The target is a bacterial YgjP-like metallopeptidase domain-containing protein.

Target sequence: MSKWKDKYEFKKEVVKYADKLDVTFKRISVRPMSRKWASCSTDGNLNFNDELIEMDKKLGRYVIVHELLHFHYPNHGKLWKSLMRAYLGDYEKLEKQLKSISCR

Starting nanobody (VHH), numbered sequentially along the chain: EVQLQASGGGLVQPGGSLRLSCAASGIIVSLFTLSWYRQAPGKQREVVATIGRNGIKIYQDSVEGRFTISRDMAKNTVYLQMNSLKPEDTAVYFCNAEETRYNDEEYWGQGTQVTVSS

This is the structural model for those sequences.
């Protein structure tokens, strides 16, 4: 199990995936959030729940790729699923793990 | 041959400003993720600021609001504007270029010394 070193490492991973997926936005924040792992404001501010920093990196990567892909693919169709698998492998396992964890 | 030449360091009093430059040759800066790192005596090298290929900027908490990373495509140069300098910012500063989309290319510049003392 590997953990994030800090919020900076997490944000850098977001930028790395944003580059690979041709996604852009104004700002990244890693902050306390209720009942969500991530969100994007209408102003282009991308937010991630700071609880993700304490989790296995694979769960954080799932949330990152999930959110970034929605910039191009609003639904969980075939292409979205194919890209999730290409970047994350067995992402459905990660999804189940994350659903079993209560966000605060 | 890839070269990253960092410059602009020096001795400055607390509260002062410096602008670091990193001129690149052998790569095109717009194709790389660019970062500034620093290493103080006896400490591990730490990342200070990053600008992605898409222009997204990230800062270490201790410098956010005081430091600004930028790049000039015409001059093939990345900058670090450092304002409100503190003795804790004293370090050798290094520029770094990464290409991770197709290759794991990484290049480091030579360091430039920044010293903040009265």
């Amino acid at each position: 199990m590997s953990k994030w070193k800090d919020k900076y490492e997490f944000k850098k991973e977001v930028v790395k995936y944003a580059d690979k997926l041709d996604v852009t936005f104004k700002r990244i924040s890693v902050r306390p959030m209720s009942r969500k792992w991530a969100s994007c404001s209408t102003d282009g501010n991308l937010n991630f729940n700071d609880e993700l920093i304490e989790m296995d990196k694979k769960l954080g990567r799932y949330v990152i790729v999930h959110e970034l892909l929605h910039f191009h693919y609003p639904n969980h169709g075939k292409l979205w699923k194919s890209l999730m698998r290409a970047y994350l492998g067995d992402y459905e396992k990660l999804e189940k793990q994350l659903k079993s964890i209560s966000c605060r | 041959e890839v070269q990253l030449q960092a410059s602009g360091g020096g001795l400055v009093q607390p509260g002062g400003s410096l602008r670091l430059s990193c001129a690149a040759s052998g790569i095109i800066v717009s194709l790389f993720t660019l970062s500034w790192y620093r290493q103080a005596p006896g400490k591990q090298r730490e990342v200070v600021a990053t600008i992605g290929r898409n222009g997204i900027k990230i800062y270490q908490d201790s410098v956010e609001g005081r430091f600004t990373i930028s790049r000039d495509m015409a001059k093939n140069t990345v900058y670090l504007q450092m304002n409100s300098l503190k003795p804790e910012d004293t370090a050798v500063y290094f520029c770094n270029a990464e290409e991770t989309r197709y290759n794991d290319e990484e290049y480091w510049g030579q360091g430039t010394q920044v010293t903040v003392s009265s």

All structures and binding effects here are computed estimates that only experiments could confirm.

## Step 1: T50→L + R101→N

Following T50→L + R101→N, the complex showed impaired predicted binding. In the binder's CDR2, T50 had hydrogen-bonded to target Y8, whereas leucine lay against target K12 and V15. In CDR3, position 101 traded a salt bridge with target D22 for a hydrogen bond to D19 and packing on K20. Either edit could have been responsible, and the starting design remained the running best.

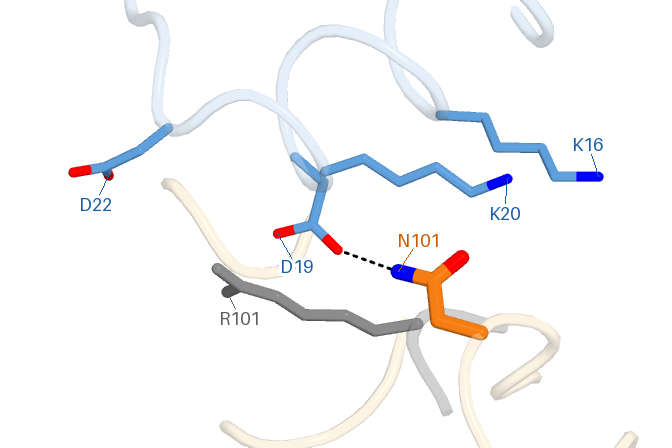
R101→N with target K16, D19, K20 and D22; the old side chain is gray, the new one orange and target residues blue. In every panel, a dashed line is a polar contact in that particular model; only those that persist from model to model count as bonds in the text.

## Step 2: T33→E + G52→S

In the T33→E + G52→S variant, predicted recognition of the target was about equal to that of the running best. Position 33 in CDR1, previously without a steady contact, formed a salt bridge with target K12, and serine in CDR2 packed on target V15, which glycine had only grazed. Exposed salt bridges often barely repay their desolvation, which may explain the lack of gain. Neither edit was kept.

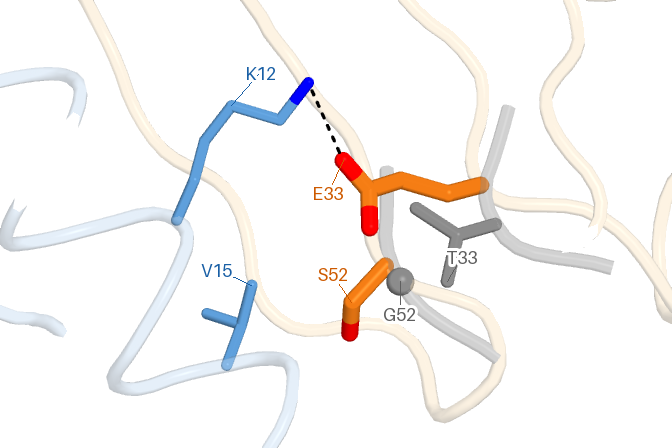
T33→E + G52→S with target K12 and V15.

## Step 3: T50→Y

Set against the running best, T50→Y was far inferior in predicted binding. No reliable pose emerged, so there were no new contacts to read. A bulky ring was probably hard to accommodate where the small threonine had hydrogen-bonded to target Y8. Threonine stayed.

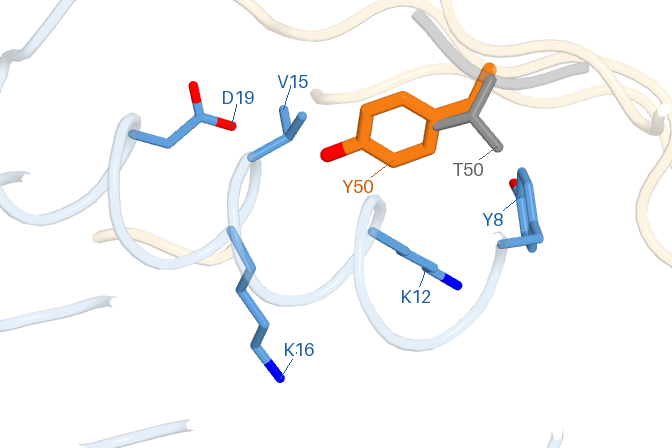
T50→Y with target Y8, K12, V15, K16 and D19.

## Step 4: Y59→L + T100→S

Following Y59→L + T100→S, modelled binding was essentially unchanged. Position 59 in CDR2 only brushed target Y8 with either side chain. In CDR3, threonine had skimmed target K16 and K20, and serine skimmed just K20. Such marginal contacts presumably left little to lose, and the edits were not retained.

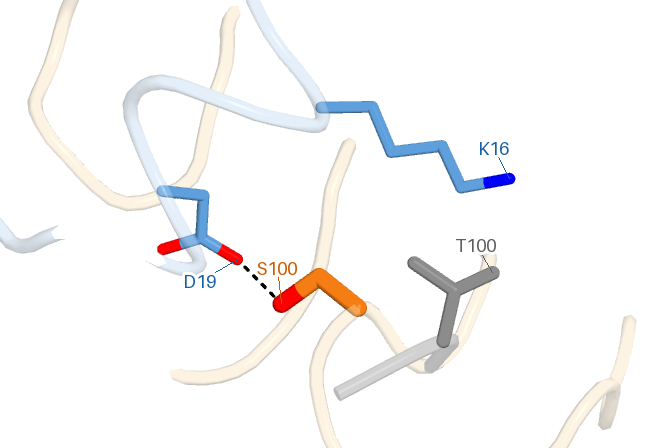
T100→S with target K16 and D19.

## Step 5: T50→D + I56→M

With T50→D + I56→M, predicted recognition was poorer than in the running best. Aspartate preserved the hydrogen bonds to target Y8 and added packing and a salt bridge with K12, while methionine in CDR2 covered target V15 and F25 as isoleucine had. Binder D61 gained a salt bridge with target K11, but binder R53 stopped packing on target D19. The contacts did not readily explain the decline, though partly burying a carboxylate could have been costly. Both edits were dropped.

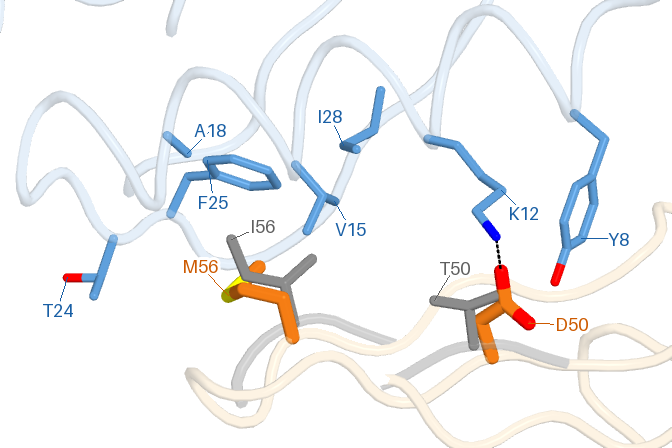
T50→D + I56→M with target residues including Y8, K12, V15 and F25.

## Step 6: T50→L + I58→Y

The T50→L + I58→Y variant proved far inferior to the running best in computed binding, and could not be placed with confidence. In CDR2, I58 had nestled among target Y8, K11, K12 and V15. Enlarging it while removing the hydroxyl at 50 may have disrupted the fit against this helix. The pair was discarded.

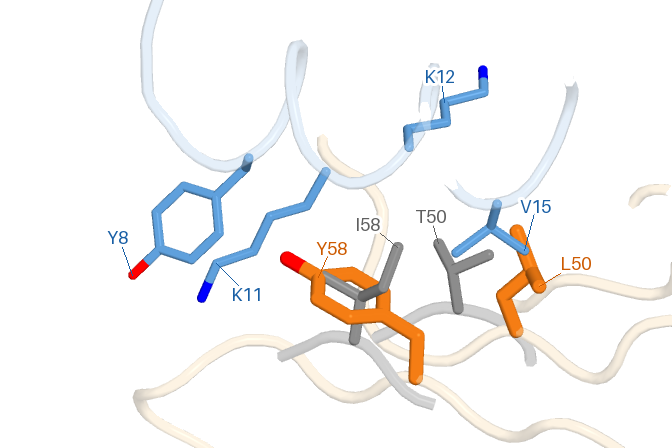
T50→L + I58→Y with target Y8, K11, K12 and V15.

## Step 7: L34→F + N103→T

Following L34→F + N103→T, the complex showed improved predicted binding. Neither position, in CDR1 and CDR3 respectively, touched the target steadily before or after. Instead, binder T100 gained hydrogen bonds to target D19 and, through backbone, K20, and binder D104 formed a salt bridge with target K16. One or both edits may have repositioned CDR3 indirectly. This became the running best.

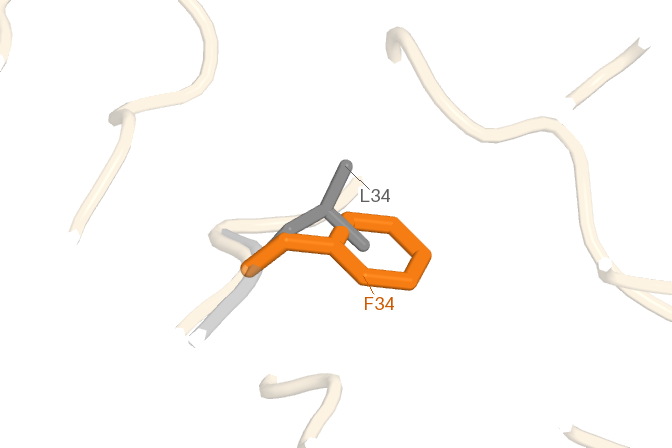
L34→F, with no target residue close enough to be drawn.

## Step 8: T50→Y + N54→W

In the T50→Y + N54→W variant, predicted recognition was far poorer than in the running best, with no dependable pose. The edits replaced T50, the partner of target Y8, and N54 in CDR2, which had hydrogen-bonded to the backbone of target V23. Tyrosine alone had been similarly damaging, so little could be concluded about tryptophan. Neither was carried forward.

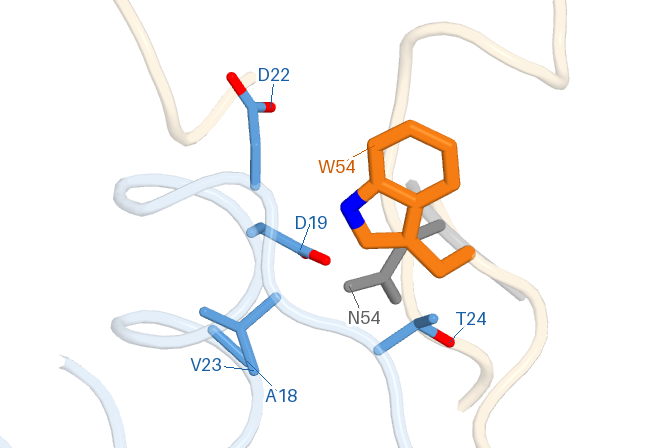
N54→W with target A18, D19, D22, V23 and T24.

## Step 9: T50→Q + I58→Q

Against the running best, T50→Q + I58→Q was far inferior in modelled binding, again without a trustworthy pose. Glutamine is longer than threonine and much more polar than isoleucine. It may have suited neither the hydrogen bonding to target Y8 from position 50 nor the greasy surface around Y8 and V15 under position 58. Both edits were set aside.

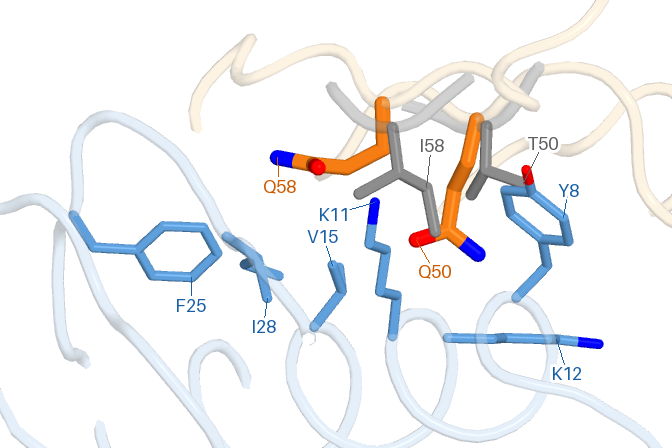
T50→Q + I58→Q with target residues including Y8, K11, K12 and V15.

## Step 10: T50→Y + Y59→D

Following T50→Y + Y59→D, predicted binding was impaired. This time a pose emerged, with Y50 packed on target Y8, K12 and V15 but lacking threonine's hydrogen bonds. Position 59 shifted from grazing target Y8 to grazing K11. Binder Y37, N54 and T100 lost their hydrogen bonds to target K12, V23 and D19 respectively, suggesting that the ring had displaced the wider interface. The running best stood.

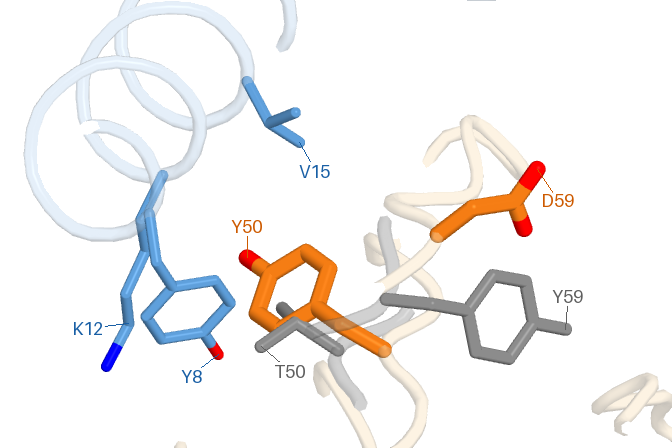
T50→Y + Y59→D with target Y8, K12 and V15.

## Step 11: Y59→F

With Y59→F, predicted recognition roughly equalled that of the running best. Both rings made only glancing contact with target Y8, so the hydroxyl apparently contributed little. Tyrosine was retained.

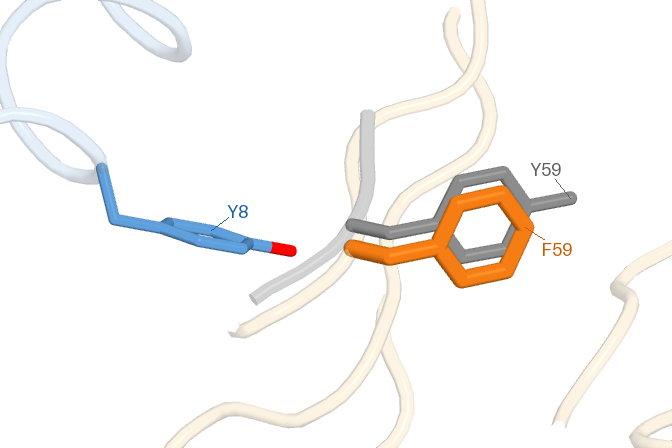
Y59→F with target Y8.

## Step 12: S35→W

The S35→W variant was far inferior to the running best in computed binding. This CDR1 serine had lightly touched target K12, and with tryptophan no convincing pose was found. The slight contact probably concealed a tight space, too small for an indole. Serine stayed.

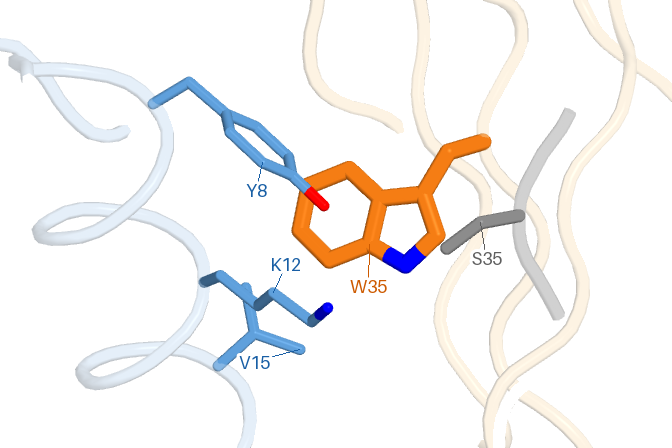
S35→W with target Y8, K12 and V15.

## Step 13: T33→L + R101→L

Following T33→L + R101→L, the complex showed improved predicted binding. Unlike threonine, L33 reached target K12, V15, K16 and D19, though only lightly. L101 gave up arginine's salt bridge with target D22 and backbone hydrogen bond to K20, and merely brushed D19 and K20.

Nearby, binder R53 exchanged its salt bridge with target D19 for a backbone hydrogen bond, and binder E98 replaced D104 as the salt-bridge partner of target K16. The gain may have come from this rearrangement, but neither leucine could be credited alone. Both entered the running best.

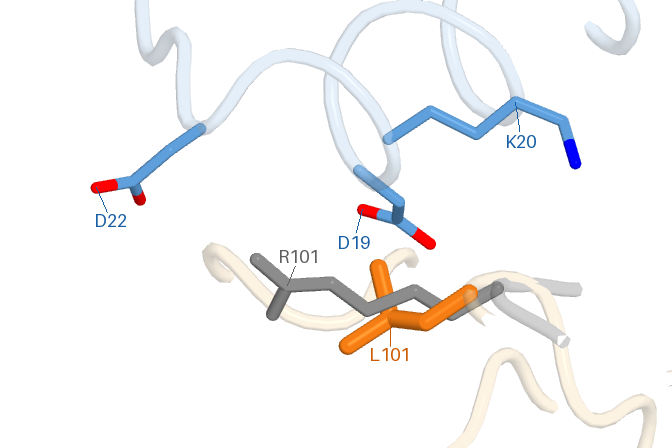
R101→L with target D19, K20 and D22.

## Step 14: Y59→N

In the Y59→N variant, modelled recognition matched that of the running best. Asparagine, like tyrosine, scarcely met target Y8, consistent with a position at the rim of the interface. The edit was not adopted.

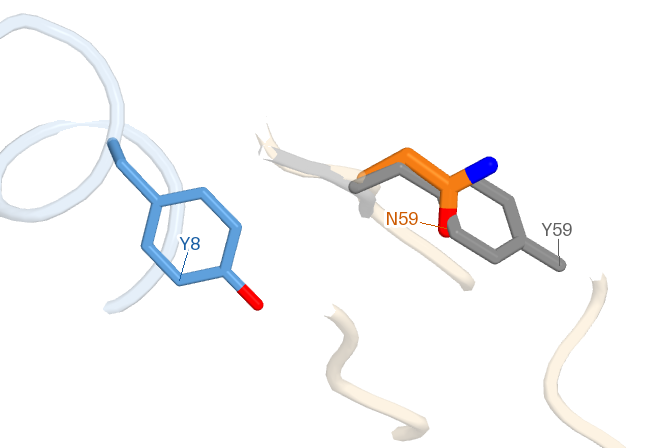
Y59→N with target Y8.

## Step 15: N54→L

Compared with the running best, N54→L was superior in predicted binding. Leucine surrendered the hydrogen bond to the backbone of target V23 and packed along the loop at D22, V23 and T24. Binder R53 also gained a hydrogen bond to the backbone of target D19 and a salt bridge with D22. A snug aliphatic contact, with a better placed arginine beside it, apparently outweighed the lost bond. The edit was carried forward.

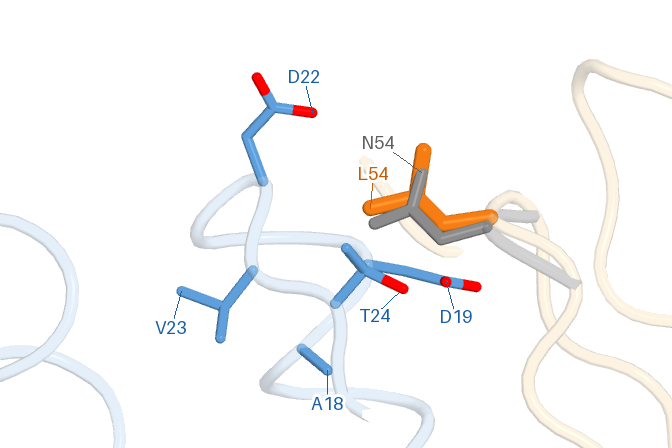
N54→L with target A18, D19, D22, V23 and T24.

## Step 16: I58→V

Following I58→V, computed binding was impaired. Valine still packed on target Y8, K11 and V15, but lost K12 and picked up I28. Binder L33 settled onto target V15 and K16, and binder I56 onto T24, while binder L54 left target V23. The shorter side chain probably filled its site less well and let the binder shift. Isoleucine was kept.

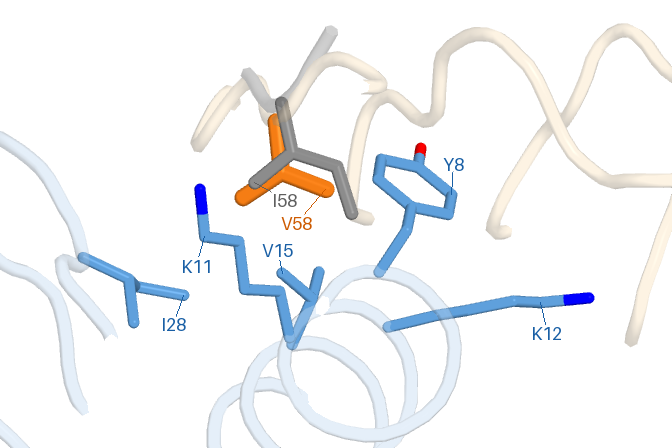
I58→V with target Y8, K11, K12, V15 and I28.

## Step 17: R53→K + I56→V

With R53→K + I56→V, predicted recognition was poorer than in the running best. In CDR2, lysine kept the packing and a backbone hydrogen bond at target D19, but lacked arginine's further bond to that residue's backbone and its salt bridge with D22. Valine held target F25 but lost V15, and binder T100 let go of target D19 and K20. Both the guanidinium's reach and isoleucine's extra carbon may have mattered. Neither edit was kept.

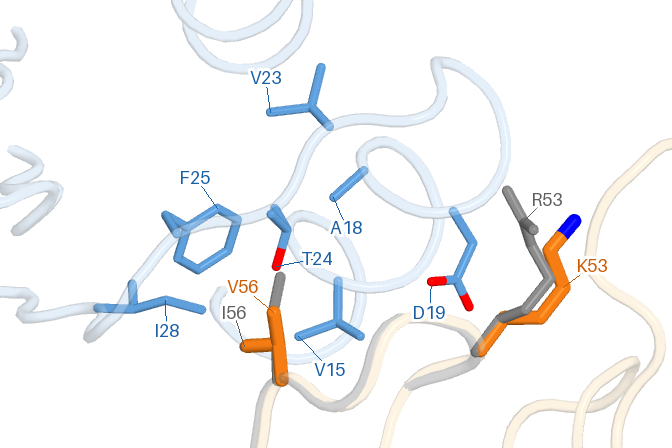
R53→K + I56→V with target residues including V15, D19 and F25.

## Step 18: L54→F + T100→A

Set against the running best, L54→F + T100→A was inferior in predicted binding. Phenylalanine lay on target D19 and D22, leaving V23 and T24. Alanine only grazed target K16, losing threonine's packing and its hydrogen bonds to D19 and K20, and binder D104 lost a salt bridge with target K20. Either the altered loop packing or a loosened CDR3 could have been the cause, and both edits were dropped.

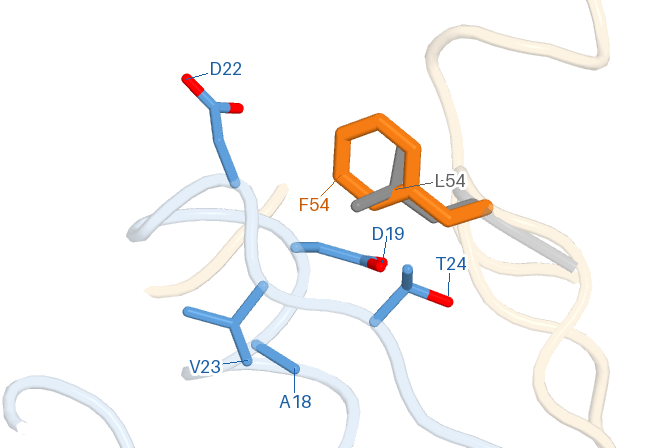
L54→F with target A18, D19, D22, V23 and T24.

## What the target wants

The best design came from step 15 and carried T33→L + L34→F + N54→L + R101→L + N103→T. Its modelled interface was confident, and its predicted binding far better than at the start.

Final sequence: EVQLQASGGGLVQPGGSLRLSCAASGIIVSLFLFSWYRQAPGKQREVVATIGRLGIKIYQDSVEGRFTISRDMAKNTVYLQMNSLKPEDTAVYFCNAEETLYTDEEYWGQGTQVTVSS

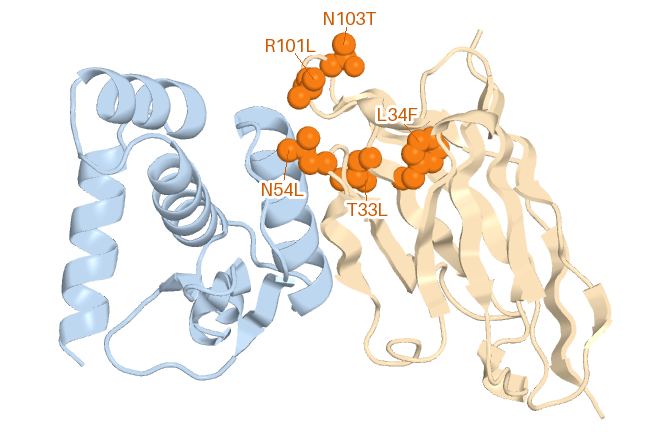
The final complex, with the target pale blue, the binder pale orange and side chains that differ from the start as orange spheres.

The predictions favored a close fit along the target helix from Y8 to K20 and the loop beyond it. At target Y8, they favored a small, neutral hydrogen-bonding residue at binder position 50, supported by packing from framework V47 and Q60. Aliphatic side chains suited the rest of the CDR2 surface: isoleucine at 58 among target Y8, K11, K12 and V15, isoleucine at 56 over V15 and F25, and leucine at 54 along D22 to T24.

Polar partners completed the interface. Binder R53 engaged target D19 and D22, and binder T100 hydrogen-bonded to D19 and K20. Binder Y37 hydrogen-bonded to target K12, while acidic E98 paired with K12 and K16, and D104 with K20. The binder pairs F34 with T103 and L33 with L101 were favored despite little direct contact, and position 59 appeared tolerant.

The predictions argued against bulk at binder positions 35 and 50 and against shortening I58. Every variant that replaced T50, I56 or I58 fared worse, although most carried a second edit, and an added salt bridge did not by itself signal better predicted binding.